# Designing a nanobody against the protease Prp

The target is the bacterial ribosomal-processing cysteine protease Prp: MIRIATNGLTACQITGHAGYAPKGSDIVCAAVTGIWIGLGFSLEAHSDCLIDVKEIDDGYTMTISHPDASSDLLMKAFITSVSVIADSYPKHIKVITS

The starting nanobody, numbered sequentially along its chain, is: QVKLEESGGGSVQTGGSLRLTCAASGRAISRYVVGWFRQAPGKEREFVSGINMDGSITGYADSVKGRFTISRDNAKNTVDLQMNSLKPEDTAIYYCAASVEYERNFAEIPYGYWGQGTQVTVSS

All structures and binding effects here are model predictions, not experimental findings.

## 1. R27→L

The first candidate replaces an arginine in the binder's CDR1. The starting design, our baseline, has no reliable pose, so R27 has no known partners. The mutation decreases predicted affinity. The pose stays uncertain, leaving no contacts to explain the drop, and we keep arginine.

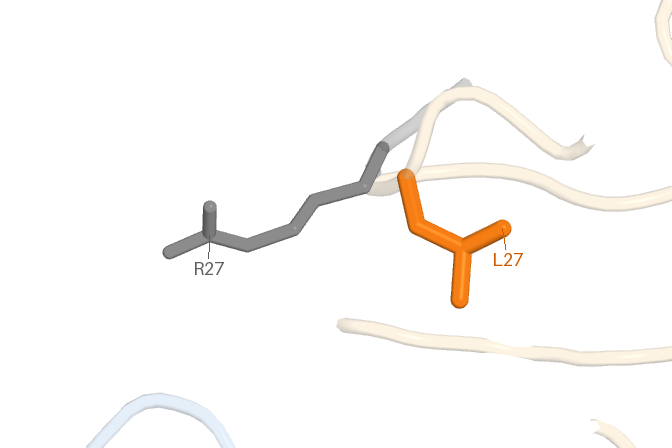
R27→L with the old binder laid onto the new pose and no target residue near enough to draw; close-ups show old side chains in gray, new ones in orange and target residues in blue. Dashes in these pictures mark polar contacts in a single prediction; the discussion ignores those that don't recur across predictions.

## 2. E101→F

E101, in CDR3, likewise has no contacts we can trust. According to the prediction, the E101→F variant binds far better and becomes the baseline. A pose emerges, with the ring against the target's helical W36, I37, G40 and F41 and strand residues V53 and M62. This greasy patch probably welcomes phenylalanine where burying a charge would be costly.

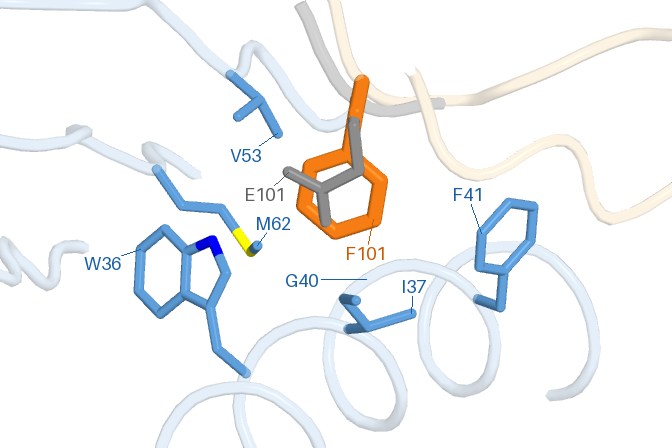
E101→F with target residues W36, I37, G40, F41, V53 and M62.

## 3. M53→K + E103→L

The binder's M53, in CDR2, has no steady partner, while E103, in CDR3, hydrogen-bonds to target Y60. Predicted affinity improves, and both mutations carry forward.

K53 hydrogen-bonds to the backbone of target I51, and L103 rests against Y60. Binder Y102 gains backbone-to-backbone bonds with target V53 and E55, and binder R104 leans on E55, though F101 loses target M62. CDR3 seems to pair with the target's strand, but neither mutation can claim the credit alone.

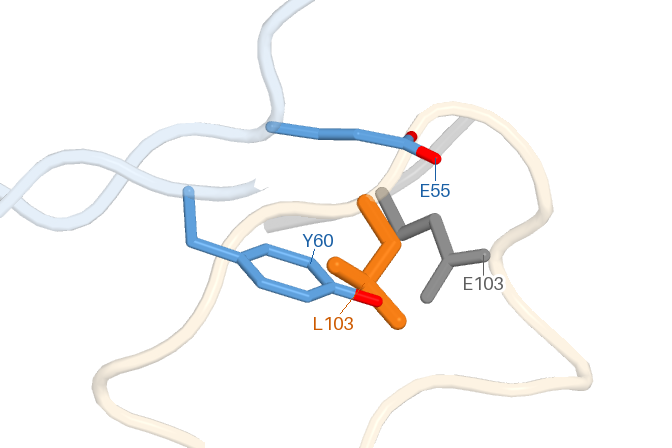
E103→L with target residues E55 and Y60.

## 4. V100→Y

V100, in CDR3, nestles against target G40, F41, E44 and I51. Computationally, the binder carrying V100→Y compares very unfavorably with the baseline. Tyrosine adds contact with target V53 and hydrogen bonds to the helix backbone, but its neighbors pay: binder F101 leaves G40, and binder K53 and Y102 lose their bonds to I51 and V53. The ring is probably too large.

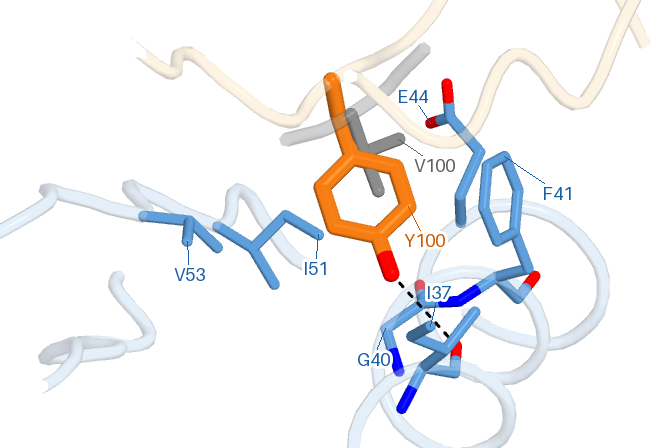
V100→Y with target residues I37, G40, F41, E44, I51 and V53.

## 5. R27→N + V100→F

Binder R27 now forms salt bridges with target E44 and D48 and bonds to the backbone of E44 and S47, while V100 occupies the site just described. Predicted binding is greatly diminished by this pair. N27 manages only a hydrogen bond to E44, and F100 trades target G40 for V53. Binder R31 and K53 also lose their partners. Lost charge and added bulk are both plausible causes.

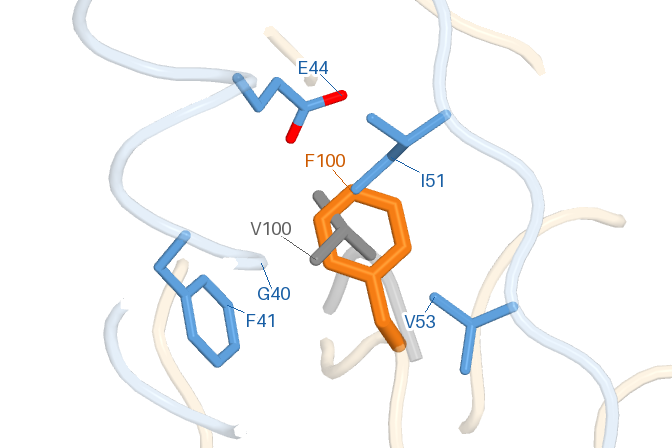
V100→F with target residues G40, F41, E44, I51 and V53.

## 6. F101→R

Binder F101 lies against target W36, I37, G40, F41 and V53. Carrying F101→R, the binder is expected to bind far worse than the baseline. The model can no longer place it reliably. Arginine fares poorly here, as glutamate did, suggesting that the patch suits neither charge.

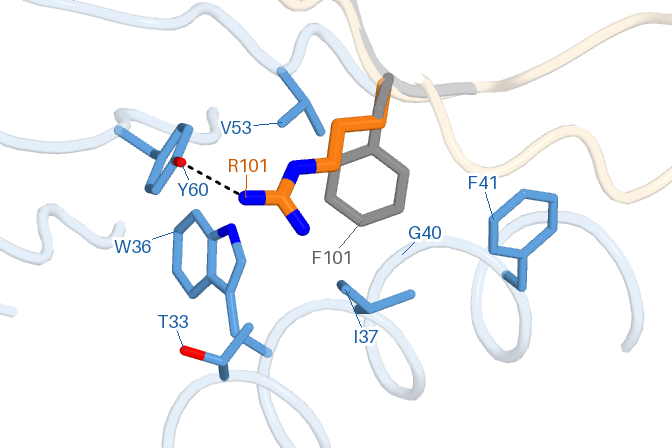
F101→R with target residues T33, W36, I37, G40, F41, V53 and Y60.

## 7. R31→T + Y113→W

R31, in CDR1, forms a salt bridge with target E44 and bonds to the backbone of C49; Y113, in CDR3, covers target F41 and E44. Together the mutations sharply decrease predicted affinity. W113 keeps tyrosine's partners, but T31 finds none, and binder K53 and Y102 lose their bonds to I51 and V53. Losing the arginine is a likely contributor, though tryptophan may share the blame.

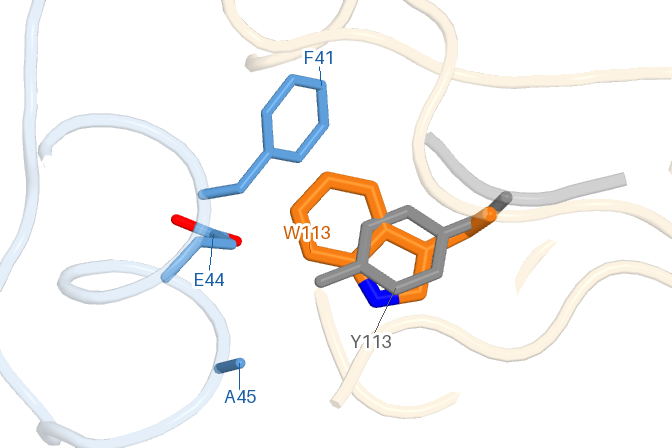
Y113→W with target residues F41, E44 and A45.

## 8. Y102→E

Binder Y102 pairs its backbone with target V53 and E55. The model predicts that the Y102→E variant binds better, making it the baseline. Glutamate keeps the V53 bond and adds a salt bridge to target K54. That attraction apparently outweighs the nearby negative charge of target D52, the loss of this residue's E55 bond, and a broken salt bridge between binder R104 and E55.

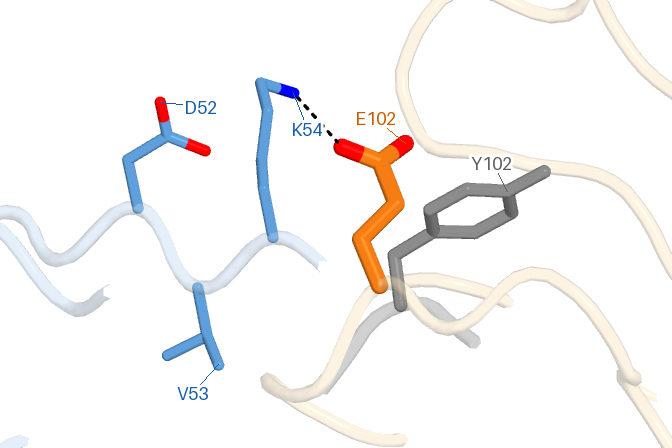
Y102→E with target residues D52, V53 and K54.

## 9. S99→I + F101→T

In CDR3, S99 just grazes target F41, while F101 fills the hydrophobic patch. Predicted affinity worsens greatly, and the pose becomes unreliable. Threonine is probably too small and polar to replace the ring, although isoleucine's effect cannot be separated out.

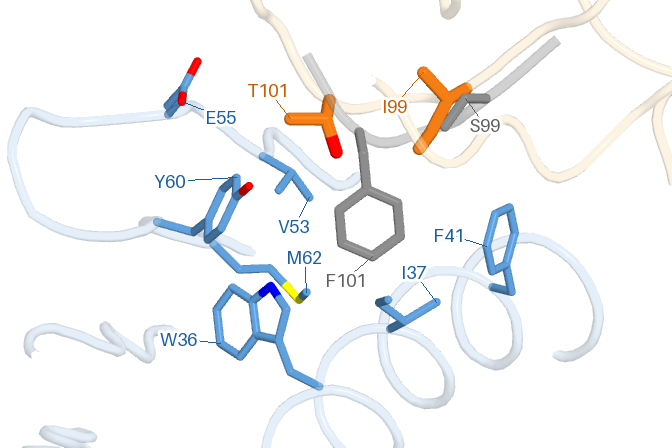
S99→I + F101→T with target residues W36, I37, F41, V53, E55, Y60 and M62.

## 10. S99→D

This candidate changes only binder S99, with its light touch on target F41. In the calculation, it compares very poorly with the baseline. Aspartate presses more closely on F41, while binder V100 loses both G40 and F41. A larger, charged group beside that aromatic ring may unseat the loop.

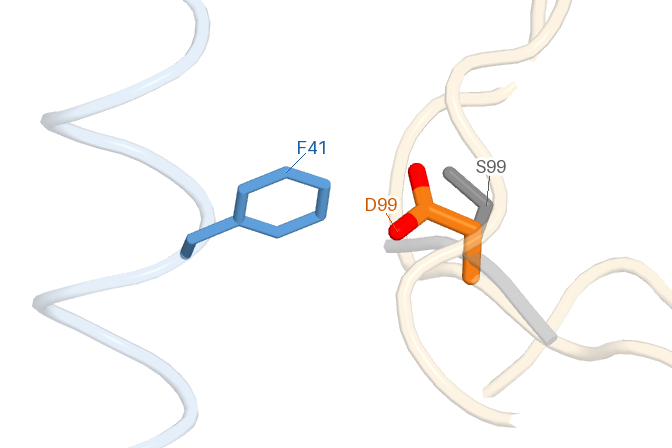
S99→D with target residue F41.

## 11. Y32→R

Y32, in CDR1, lies against target E44 and hydrogen-bonds to it. Modelled binding is much diminished by Y32→R. The arginine does form a salt bridge with E44, but binder R31 loses its own, along with its bond to C49, and binder K53 releases I51. With R27 and R31 already serving E44, another arginine may simply compete.

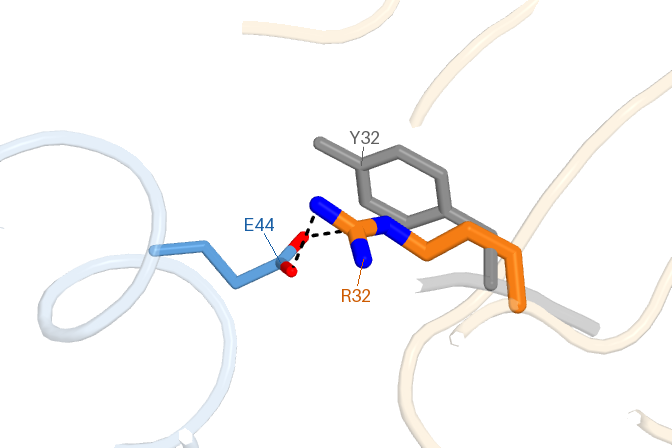
Y32→R with target residue E44.

## 12. V100→I

Isoleucine adds one carbon to binder V100, which touches target G40, F41, E44 and I51. With it, the binder is predicted to bind worse than the baseline. I100 retains G40 and E44 but loses F41 and I51. Together with the aromatic variants, this suggests little room for anything larger than valine.

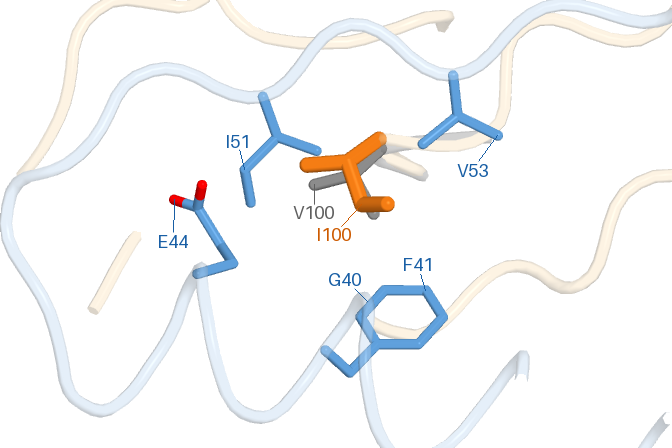
V100→I with target residues G40, F41, E44, I51 and V53.

## 13. E102→F

Binder E102 sits near target D52, bonds to the backbone of V53 and forms a salt bridge with K54. The E102→F mutation lowers predicted affinity. Phenylalanine only brushes target V53 and E55, and both the backbone bond and the bridge disappear. Since glutamate also outperformed tyrosine, this position seems to benefit more from charge pairing than from a ring.

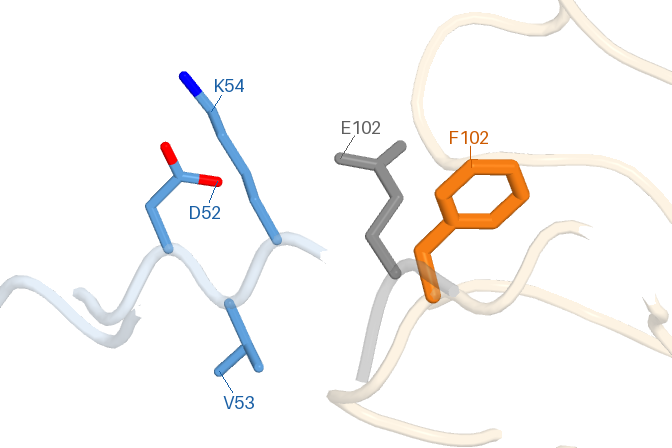
E102→F with target residues D52, V53 and K54.

## 14. R31→V + P110→M

Binder R31 engages target E44 and C49, and P110, in CDR3, rests on target I37. According to the prediction, this variant binds far worse than the baseline. M110 keeps I37 and also reaches target Y60, but V31 makes no steady contact, and binder R27 loses S47 and D48. A weakened CDR1 network may be responsible, as may losing proline's rigidity.

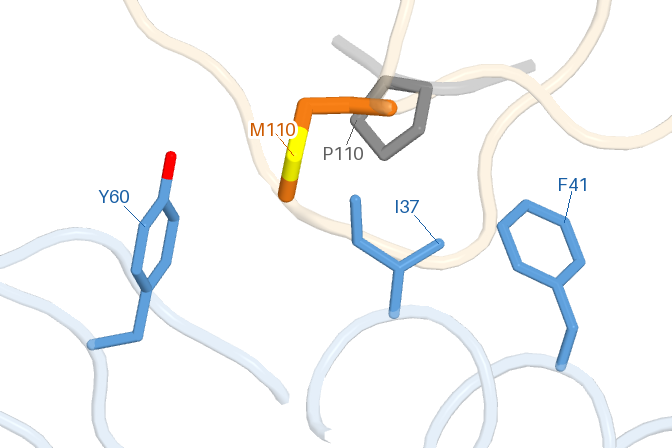
P110→M with target residues I37, F41 and Y60.

## 15. Y32→D + L103→F

Binder Y32 contacts target E44, and L103 contacts Y60. Predicted affinity falls steeply. F103 still meets Y60, but D32 has no steady partner, and binder R27 loses its backbone bonds to E44 and S47 and its bridge to D48. Aspartate near acidic E44 is plausibly repulsive, though the pair leaves the cause unresolved.

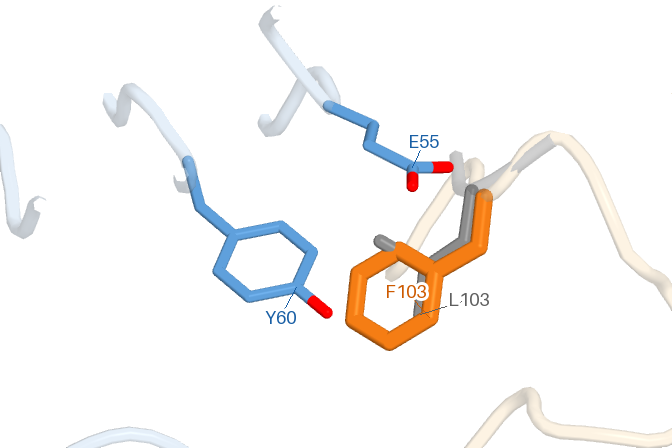
L103→F with target residues E55 and Y60.

## 16. L103→F + Y113→K

Binder L103 rests against target Y60, and Y113 against F41 and E44. Computationally, this candidate compares very unfavorably with the baseline. F103 keeps Y60, but K113 finds no steady partner despite its charge, and binder V100 loses F41. Uncovering F41 probably hurts, although phenylalanine at 103, never tested alone, could contribute.

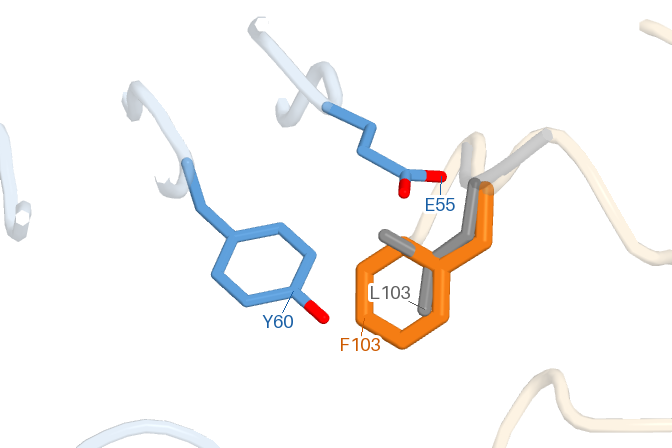
L103→F with target residues E55 and Y60.

## 17. R31→N

Here binder R31, partner of target E44 and C49, changes by itself. Predicted binding is diminished. Asparagine makes no steady contact, while binder R27 loses D48 and binder K53 loses I51. Like threonine and valine, it presumably lacks the reach and charge this position needs.

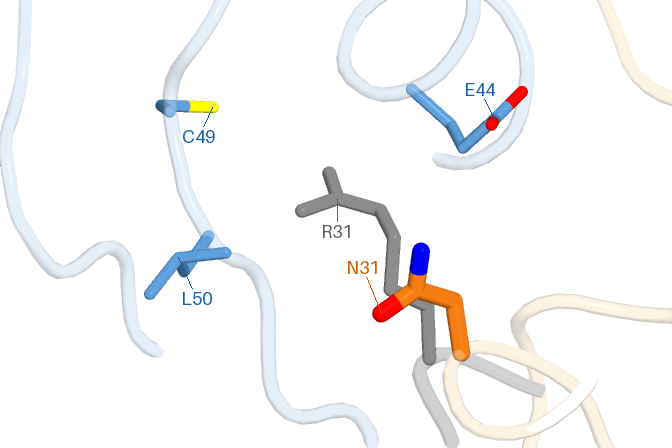
R31→N with target residues E44, C49 and L50.

## 18. L103→T

This candidate alters only binder L103, which leans on target Y60. Carrying L103→T, the binder is expected to bind worse than the baseline. Threonine loses Y60 and merely skims target E55, while binder F101 slips off G40. Leucine's longer hydrophobic side chain probably helps seat the loop.

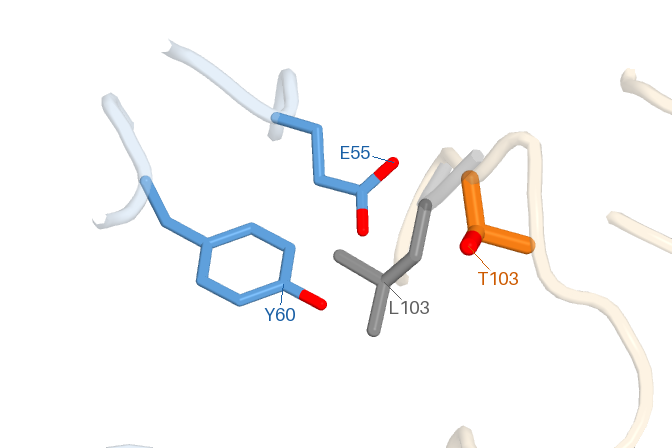
L103→T with target residues E55 and Y60.

## 19. G112→I

G112, in CDR3, makes only glancing contact with target F41. The mutation decreases predicted affinity. Isoleucine settles against target F41 and E44, but binder V100 loses G40 and F41. The added bulk seems to displace a more useful contact.

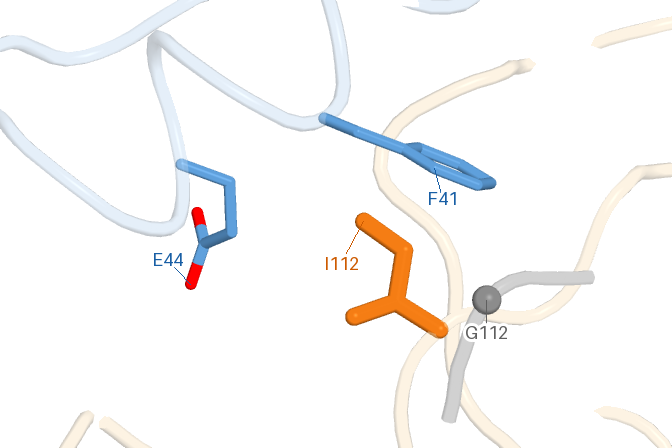
G112→I with target residues F41 and E44.

## What the predictions favor

The best design carries M53→K + E101→F + Y102→E + E103→L. It is predicted to bind far better than the start, with moderate confidence in the interface.

Its sequence is: QVKLEESGGGSVQTGGSLRLTCAASGRAISRYVVGWFRQAPGKEREFVSGINKDGSITGYADSVKGRFTISRDNAKNTVDLQMNSLKPEDTAIYYCAASVFELRNFAEIPYGYWGQGTQVTVSS

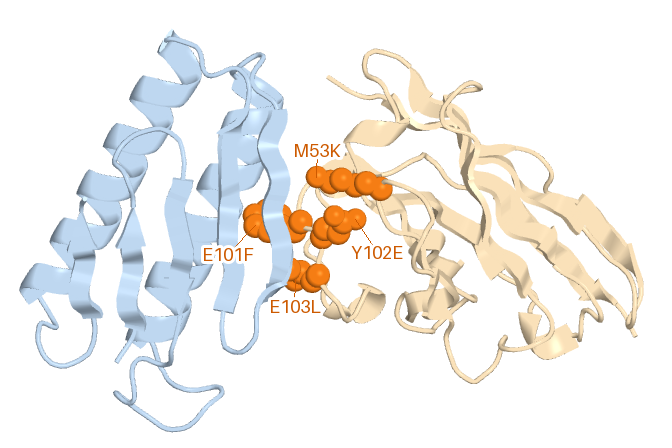
The final complex, with the target in pale blue, the binder in pale orange and side chains that differ from the start as orange spheres.

The predictions favor a large hydrophobic anchor at binder position 101, where phenylalanine meets target W36, I37, G40, F41 and V53. Beside it, position 100 does best with compact valine. Binder P110 and Y113 cover more of the helix, though their replacements were only tested in pairs.

Along the target's strands, the model prefers glutamate at binder 102, pairing with target K54 and the V53 backbone, and leucine at 103 against target Y60. Binder K53 bonds to the backbone of target I51, but its contribution was never isolated. Around target E44 and D48, the favored arrangement is long, positive side chains at binder 27 and 31, with tyrosine at 32.

The predictions argue against charged or small polar residues at binder 101, shortening the CDR1 arginines, adding charge at 32, and enlarging 99, 100 or 112. On this target, a new contact often comes at the expense of those its neighbors already make.